The starting design was an antibody Fv directed at a GST N-terminal domain-containing protein. All structures and binding outcomes described here were computed, not measured.

Target: MKKKPEKYLELYQFEGCPYCHRAREKLSEMELTYIIHTVPQAQSERTELIKITGGPAGVPTLVDPNTNTVIADDDDKIIEYLEQQYAE

Starting design: VH: QVQLEQSGAEVKKPGSSVKVSCKASGPNFNSYSYSWVRQAPGQGLEWMGRIYPLIGTANYAQKFQGRVTFTADKSTATSYMELRSLKSEDTAVYYCARFINSENMRALDVWGLGTTVTVSS VL: DIVMTQSPLSLPVIPGEPASISCRSSQSLLYYGVVSLLDWYLQKPGQSPQLLIYLASNRFSGVPDRFSGSGSGTDFTLTISRVEAEDVGVYYCLQNLSDSSWTFGGGTKLEIK

The two are predicted to dock like this:
């Protein structure tokens, strides 16, 4: 039985990023609802993401308000987190 | 500079277990995953799996599933590999290696010096 | 598992001459059609492996520019434009495409004639 988050997950990403594609694919496979925040391709222009991470503004970045978790710039770690947190 | 400091050489009997440590000497231990790679005498490199200290979970290569456990201690910035039911074929040098994963780079960028484990009957 | 095949197994070279090492994978290493998840490592005699090239063609910090990586998908090449004595050792490619099954190539031993 799948766990369903009460608050929407959030993913900072851009369409052409292959690592973001992996994260979106995993969210879809797990049937999780999430908000997409599309960022500029240039990291220096990602001002909102810099505020969230406090530093490097890489993507994909997952924000889970249900657990107050931010997983920045690591698609593999995002996948592992989603499985631990929301799979059965 | 980041260094991965591994525990010392071990001599073990078949059927026993070994636990090798890998201490990271830099900031942001949780920002990386850590892989274990072994090399039997005169042979190539073999990936055993990796651990994510932030999440506390690990992925294991199928060959080692059920025989190996990775753990991490965030307070000491140390990861551990325990290999059980040792056989003579497990004689090897065991490396820990840090995996940097980001939008710009994916690679094992820092390696420990290796820990020699000898399994003799 | 993705099988990584390196050639040659042994590569004797005269210092100052170029060298080329091949790595071939049994499946495409393209990650969502954009980047190839292929690394190159050097293990010098008596040492741990060290990273040379990541994402098929990017030189790691501190690696001399005589080292270059090329290729995409299934066929990859590491090129040394002018071999130096300190380049001796065993070169390994690594695929990190699979979530739970990374595989190294079998290695290529570079030696000075």
């Amino acid at each position: 039985m799948k766990k369903k988050p009460e608050k929407y997950l959030e993913l900072y990403q851009f369409e052409g990023c292959p690592y973001c594609h992996r994260a979106r694919e995993k969210l879809s496979e797990m049937e999780l609802t999430y908000i997409i925040h599309t960022v500029p391709q240039a990291q220096s222009e990602r001002t909102e993401l810099i505020k969230i991470t406090g530093g490097p503004a890489g993507v994909p970045t997952l924000v889970d308000p249900n657990t107050n978790t931010v997983i920045a710039d690591d698609d593999d770690k995002i996948i592992e987190y989603l499985e631990q947190q929301y799979a059965e | 500079q980041v260094q991965l400091e591994q525990s010392g050489a071990e001599v073990k009997k078949p059927g026993s277990s070994v636990k090798v440590s890998c201490k990271a000497s830099g900031p942001n231990f949780n920002s990386y995953s850590y892989s274990w790679v072994r090399q039997a005498p005169g042979q190539g490199l073999e990936w055993m799996g990796r651990i994510y200290p932030l999440i506390g979970t690990a992925n294991y290569a199928q060959k080692f599933q059920g025989r190996v456990t990775f753990t991490a201690d965030k307070s000491t910035a140390t990861s551990y590999m325990e290999l059980r039911s040792l056989k003579s074929e497990d004689t090897a040098v065991y490396y820990c290696a840090r995996f940097i994963n980001s939008e710009n780079m994916r690679a094992l960028d820092v390696w420990g010096l290796g820990t020699t484990v000898t399994v003799s009957s | 598992d993705i099988v990584m095949t390196q050639s040659p197994l042994s590569l004797p070279v005269i210092p100052g001459e170029p060298a080329s090492i091949s790595c071939r994978s049994s499946q495409s290493l393209l990650y969502y059609g954009v980047v190839s998840l292929l690394d190159w490592y050097l293990q010098k005699p008596g040492q741990s492996p060290q990273l040379l090239i990541y994402l098929a063609s990017n030189r790691f910090s501190g690696v001399p520019d005589r080292f270059s990586g090329s290729g995409s998908g299934t066929d990859f090449t590491l090129t040394i434009s002018r071999v130096e004595a300190e380049d001796v050792g065993v070169y390994y490619c690594l695929q990190n495409l699979s979530d739970s099954s990374w595989t190294f190539g079998g290695g290529t031993k570079l030696e000075i004639k």

Binder residues carry H: for the heavy chain or L: for the light chain, and target residues have no prefix. Numbering is sequential along each chain.

CDR-H2 lay against the target helix bearing Asp76, Lys77 and Glu80. CDR-H3 met the acidic stretch from Asp73 to Asp76 and reached across to Gln43 and Arg46, while CDR-L1 covered the helix running from Pro18 to Glu25. Each mutant was made from the running best, initially this design, and compared with it.

## Mutant 1

H:Tyr32→Ala/H:Asn59→Gly trimmed two peripheral residues, which had grazed Lys77 and Glu80 respectively. The mutant ranked lower. H:Ala32 still brushed Lys77, and H:Gly59 made no lasting contact. So little changed at the interface that lost support for the loops may have been the cause.

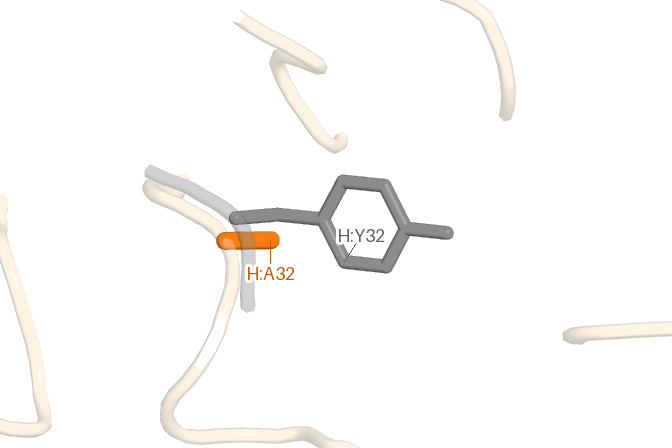
H:Tyr32→Ala, with no target residue near enough to draw; close-ups show old side chains in gray, new ones in orange and target residues in blue. In every panel, a dashed line is a polar contact in that particular model; the discussion ignores those that don't recur across predictions.

## Mutant 2

H:Ala58→Ile/H:Glu103→Asp paired a position without steady contacts and a heavily engaged one. H:Glu103 had formed a salt bridge with Arg46 and hydrogen bonds with Gln43 and the Val59 backbone, while its own backbone bonded to Asp73. The modelled interface deteriorated sharply, and no reliable pose emerged. Aspartate keeps the charge but may be too short to reach these partners, although the isoleucine could also have contributed.

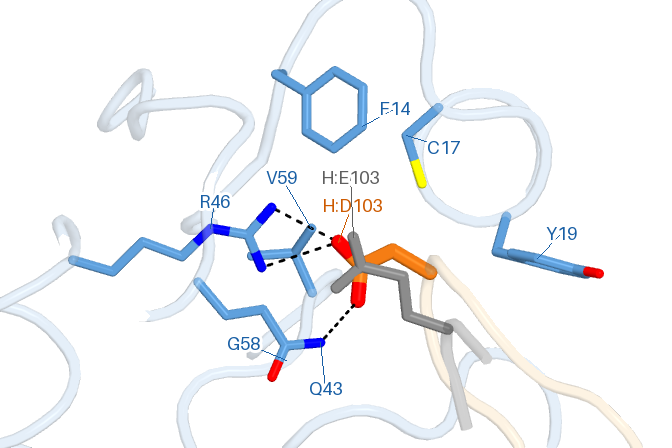
H:Glu103→Asp beside Gln43, Arg46 and Val59.

## Mutant 3

H:Tyr32→Asp/H:Ser102→Lys put charges where the tyrosine had skimmed Lys77 and the serine had lightly touched Tyr19 and Asp73. Predicted affinity was lower. H:Lys102 rested against Asp73, but H:Asp32 found no steady partner, and H:Arg106 lost its salt bridge to Asp76. Neither new charge formed a salt bridge, so either may have been a poor fit.

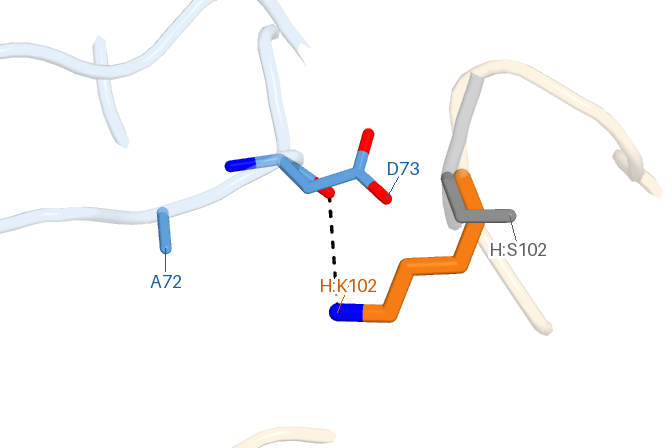
H:Ser102→Lys near Ala72 and Asp73.

## Mutant 4

H:Ser102→Lys/H:Glu103→Pro changed both the lightly engaged serine and the glutamate that reached Gln43, Arg46 and Val59. This mutant ranked far lower and could not be placed with confidence. The same lysine had allowed a pose in mutant 3, making proline the likelier culprit: it removes the carboxylate and constrains the backbone.

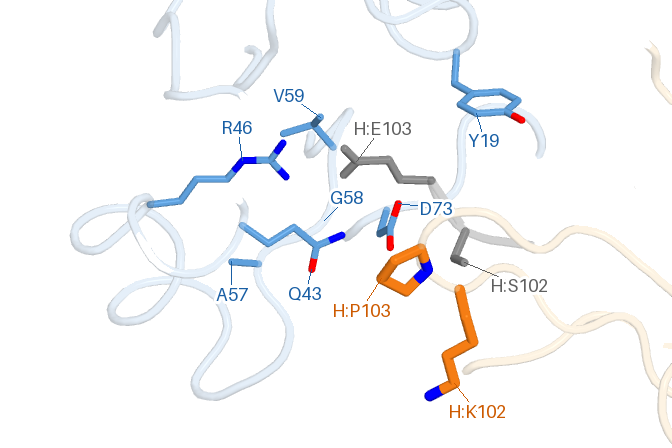
H:Ser102→Lys/H:Glu103→Pro overlaid on the earlier pose, near Gln43, Arg46, Val59 and Asp73.

## Mutant 5

In H:Asn30→Ser/H:Asn101→Arg, the first asparagine had bonded to Lys77 through its backbone, and the second had hydrogen-bonded to Asp74, Asp75 and Asp76. The modelled interaction became much weaker, with no dependable pose. Arginine complements acids in charge, but it may have been too large for a site that suited a compact amide. The serine's share was not isolated.

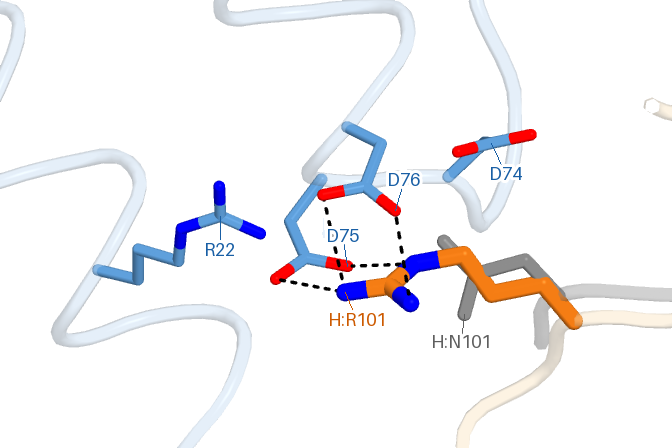
H:Asn101→Arg beside Asp74, Asp75 and Asp76.

## Mutant 6

H:Arg50→Ala/L:Asp99→Glu altered two salt bridges, from H:Arg50 to Asp76 and from L:Asp99 to Arg22. The pair was expected to reduce affinity greatly. L:Glu99 kept the bridge to Arg22, whereas H:Ala50 lost touch with the target and H:Arg106 also let go of Asp76. Leaving that acid without its positive partners was probably the larger cost.

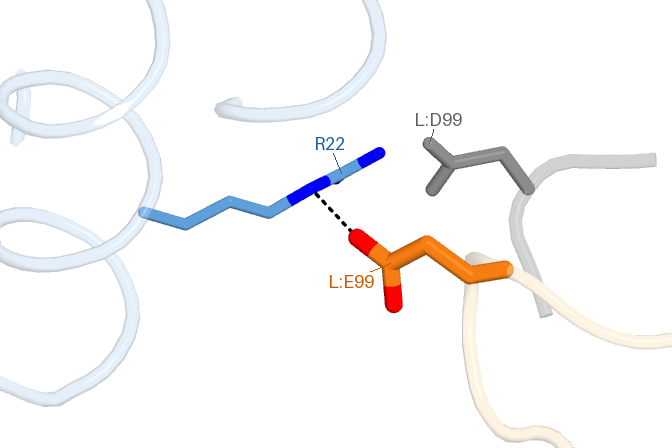
L:Asp99→Glu beside Arg22.

## Mutant 7

L:Val34→Met lengthened a CDR-L1 side chain that had rested on Pro18. On its own, this edit ranked far lower. Methionine still lay against Pro18, and the contacts do not explain the drop. A short, branched side chain may simply fit this edge better than a long, flexible one.

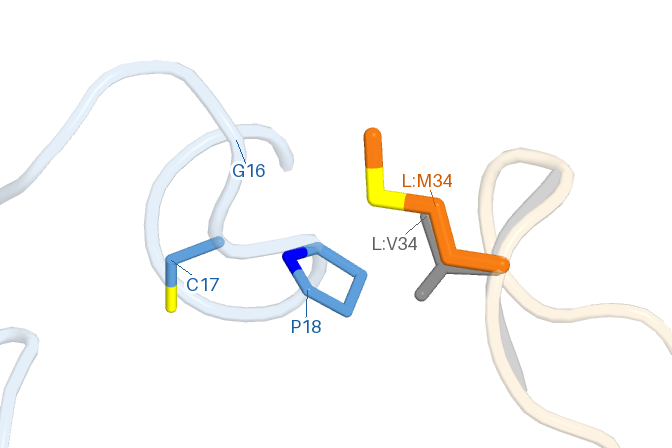
L:Val34→Met near Gly16, Cys17 and Pro18.

## Mutant 8

H:Ser102→Glu/L:Tyr32→Gly replaced the serine near Asp73 and a tyrosine that had covered Pro18, His21, Arg22 and Glu25, hydrogen-bonding to the last. Predicted affinity was much lower, and the pose became uncertain. Glycine gave up a broad packing surface, while glutamate added negative charge near an aspartate. Either could have been responsible.

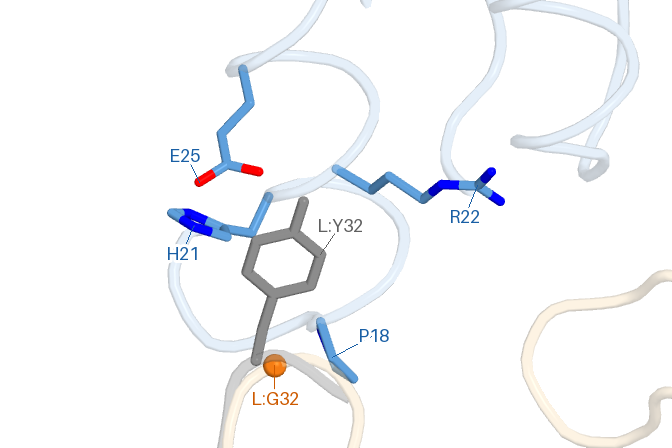
L:Tyr32→Gly opposite Pro18, His21, Arg22 and Glu25.

## Mutant 9

L:Tyr31→Phe removed the hydroxyl from a residue that had lain on Pro18, Tyr19 and Arg22 and hydrogen-bonded to Asp75. The ranking was essentially unchanged, and the edit was not kept. Phenylalanine preserved the packing without the hydrogen bond, suggesting that the ring mattered more than its hydroxyl. Nearby, H:Arg106 lost its bridge to Asp76 and sat close to the like-charged Arg22.

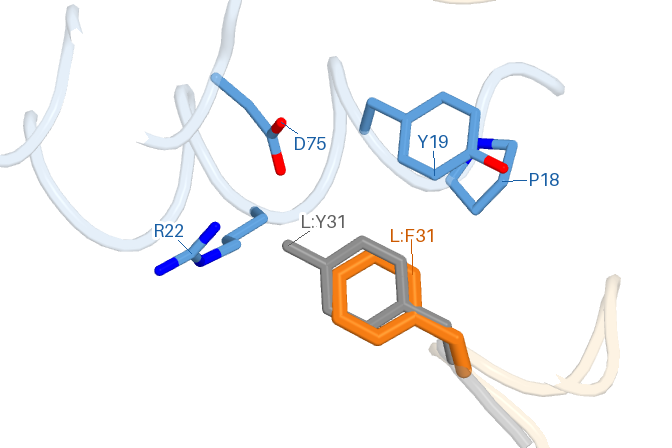
L:Tyr31→Phe among Pro18, Tyr19, Arg22 and Asp75.

## Mutant 10

H:Arg106→Lys/L:Tyr31→Phe combined that same ring edit with a change to the arginine that had leaned on Tyr19 and bridged Asp75 and Asp76. The modelled interface improved, and this became the running best. H:Lys106 retained Tyr19 and the Asp75 salt bridge, and L:Phe31 packed as before. Since phenylalanine alone was neutral, the lysine made the difference, at least in this pairing. Its smaller charged group may serve Asp75 with less repulsion from Arg22.

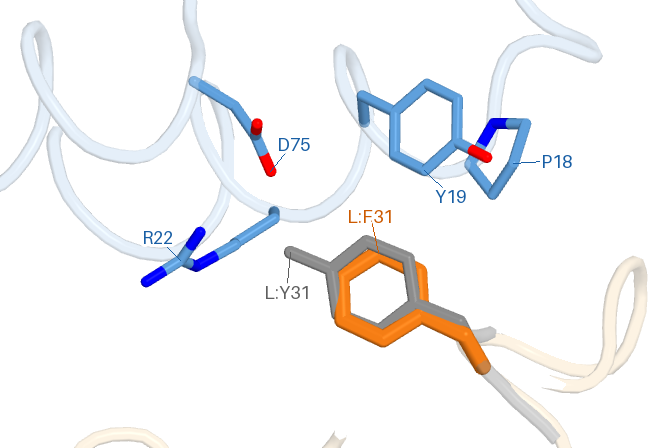
L:Tyr31→Phe with Pro18, Tyr19, Arg22 and Asp75.

## Mutant 11

H:Ile55→Met/L:Leu55→Phe changed an isoleucine lying across Lys77, Glu80 and Gln84, and a leucine just within reach of Tyr19. The modelled interaction got weaker. H:Met55 exchanged Lys77 for Tyr81, while L:Phe55 remained marginal. Isoleucine's branched shape may suit this helix face better, though the edits were not separated.

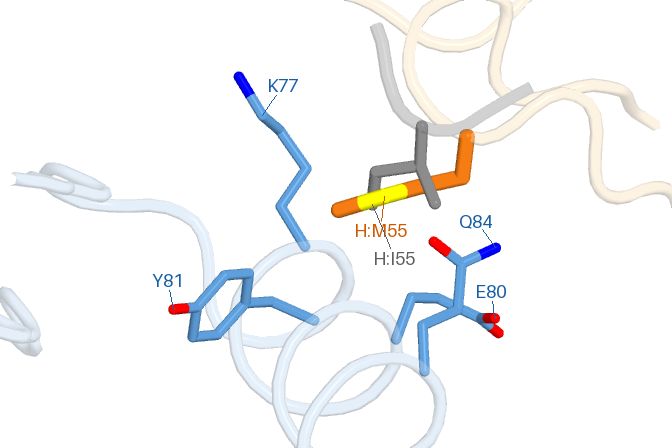
H:Ile55→Met against Lys77, Glu80, Tyr81 and Gln84.

## Mutant 12

H:Phe99→Leu/H:Glu103→Asn edited a residue that had only grazed Asp76, together with the glutamate paired with Arg46. The mutant ranked far lower and yielded no trustworthy pose. Asparagine is shorter and uncharged, and like aspartate and proline it probably could not replace glutamate's long-reaching carboxylate. Losing the phenylalanine may also have unsettled CDR-H3.

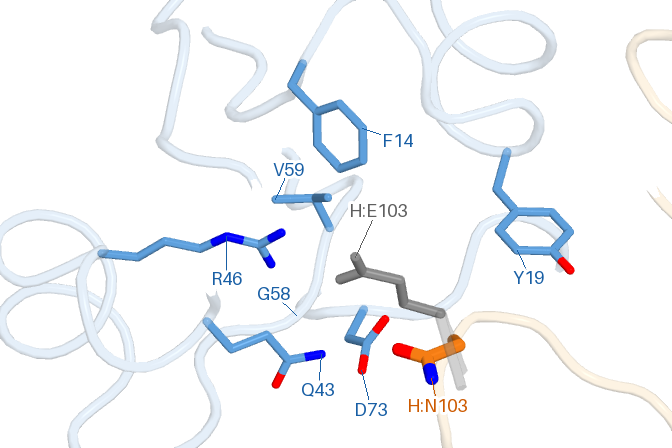
H:Glu103→Asn overlaid on the earlier pose, near Gln43, Arg46, Val59 and Asp73.

## Mutant 13

H:Ile55→Glu/L:Tyr32→Asn placed polar side chains where isoleucine had covered Lys77, Glu80 and Gln84, and tyrosine had spanned Pro18 to Glu25. Predicted affinity came out lower. H:Glu55 kept only Gln84. L:Asn32 touched Pro18 and His21 and bonded to the Pro18 backbone, but no longer reached Arg22 or Glu25. Reduced packing on both helices was the likely reason, perhaps compounded by repulsion from Glu80.

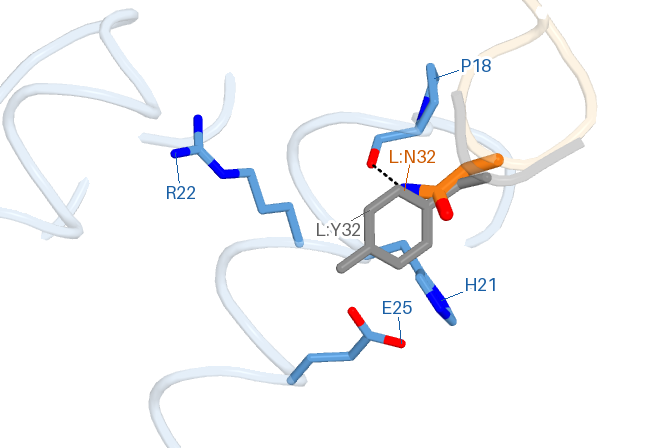
L:Tyr32→Asn opposite Pro18, His21, Arg22 and Glu25.

## Mutant 14

H:Ile100→Asp altered a CDR-H3 residue with no steady target contact. The modelled interface deteriorated markedly. Aspartate made no contact either, but H:Asn104 lost a hydrogen bond to Gln43. This suggests an indirect effect, in which a charge replacing a hydrophobic side chain disturbed the loop.

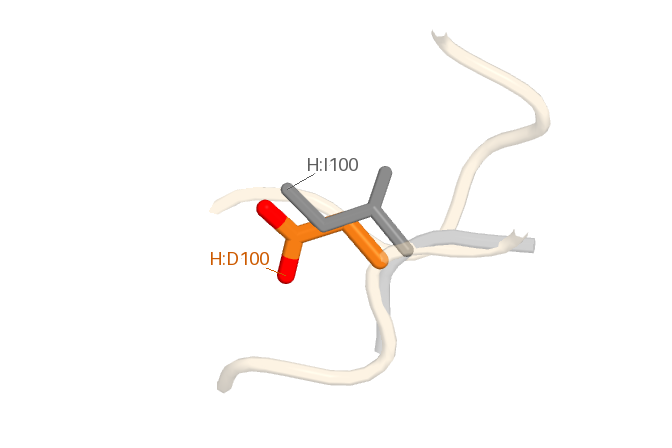
H:Ile100→Asp, with no target residue near enough to draw.

## Mutant 15

H:Leu54→Val/H:Phe99→Ser shrank a leucine that had settled against Lys77 in the running best, and the phenylalanine at the fringe of Asp76. The edits were expected to reduce affinity severely, and no convincing pose was found. Both replacements of H:Phe99 had now accompanied a lost pose, hinting at a structural role, although neither was tested alone.

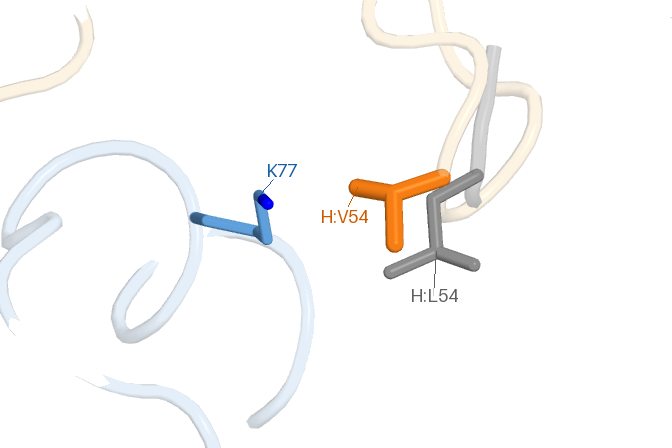
H:Leu54→Val overlaid on the earlier pose, beside Lys77.

## Mutant 16

L:Asn96→His changed a CDR-L3 residue that had no lasting contact with the target. It ranked higher and was carried forward. Histidine also stayed clear of the target, while H:Glu103 gained packing against Val59. The contacts offer no direct explanation, but better support for the neighbouring loops is possible.

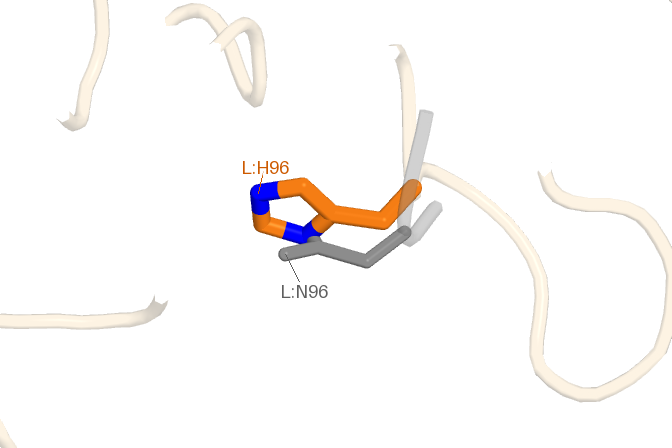
L:Asn96→His, with no target residue near enough to draw.

## Mutant 17

H:Tyr52→Ile/H:Asn59→Lys edited CDR-H2. In the running best, the tyrosine had packed against Asp76, Lys77 and Glu80 and hydrogen-bonded to Asp74, while the asparagine had no steady partner. The modelled interaction grew stronger, and both edits were kept. H:Ile52 preserved the packing without the hydrogen bond, and H:Lys59 just reached Glu80. H:Arg50 switched its salt bridge from Asp76 to Glu80, and the H:Ile55 backbone bonded to Gln84. The loop may have settled better on the acidic helix, but neither edit can be credited alone.

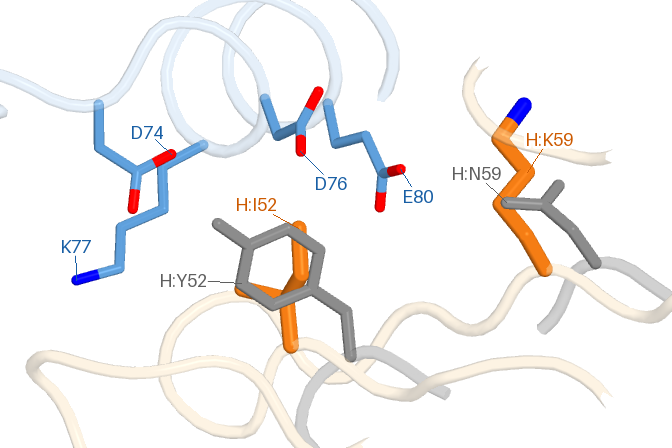
H:Tyr52→Ile/H:Asn59→Lys near Asp74, Asp76, Lys77 and Glu80.

## Mutant 18

L:Phe31→Trp enlarged the ring lying on Pro18, Tyr19 and Arg22. Predicted affinity was lower. Tryptophan kept Tyr19 and Arg22 but lost Pro18, suggesting that the site accommodates the single ring of tyrosine or phenylalanine better than a fused one.

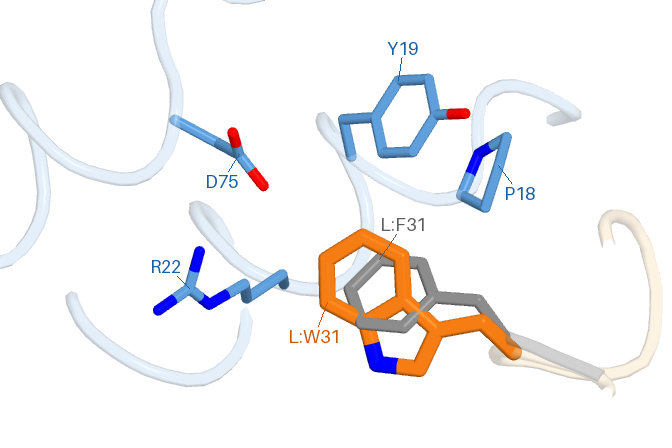
L:Phe31→Trp among Pro18, Tyr19, Arg22 and Asp75.

## The resulting design

Mutant 17 was the best overall, carrying H:Tyr52→Ile/H:Asn59→Lys/H:Arg106→Lys/L:Tyr31→Phe/L:Asn96→His. It ranked far higher than the starting design, and its interface was predicted with confidence.

Final design: VH: QVQLEQSGAEVKKPGSSVKVSCKASGPNFNSYSYSWVRQAPGQGLEWMGRIIPLIGTAKYAQKFQGRVTFTADKSTATSYMELRSLKSEDTAVYYCARFINSENMKALDVWGLGTTVTVSS VL: DIVMTQSPLSLPVIPGEPASISCRSSQSLLFYGVVSLLDWYLQKPGQSPQLLIYLASNRFSGVPDRFSGSGSGTDFTLTISRVEAEDVGVYYCLQHLSDSSWTFGGGTKLEIK

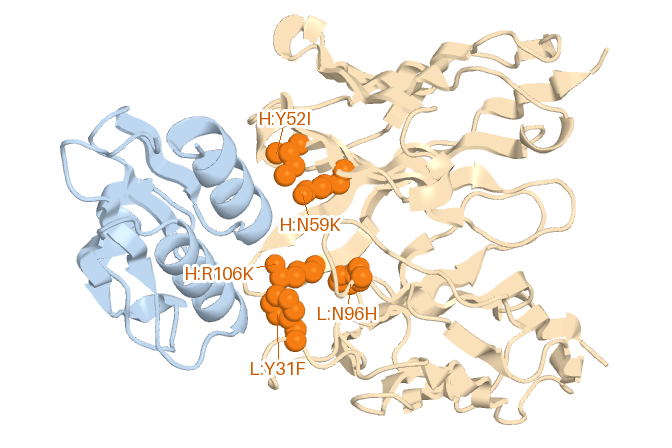
The final complex, with the target in pale blue, the binder in pale orange and side chains that differ from the start as orange spheres.

## What this target wants

On the acidic side, the predictions favored a compact hydrogen-bonding amide at H:101 for Asp74 to Asp76, lysine at H:106 for Asp75, and arginine at H:50 for Asp76 or Glu80. Hydrophobic side chains at H:52, H:54 and H:55 covered the adjoining helix, with lysine at H:59 nearby. Glutamate at H:103 appeared to provide the charge and reach needed for Arg46, Gln43 and Val59. Much of this evidence came from paired edits, so individual assignments remain inferences.

On the Pro18 helix, the predictions favored a single aromatic ring at L:31, tyrosine at L:32 and valine at L:34, with an acid at L:99 facing Arg22. Away from the contact surface, they favored histidine at L:96, isoleucine at H:100 and, less certainly, the aromatic residues at H:32 and H:99.

The changes to avoid, by these predictions, were shortening or neutralizing H:Glu103, removing the charge of H:Arg50, adding bulk at H:101, L:31 or L:34, stripping the ring from L:32, and introducing acids at H:55, H:100 or H:102.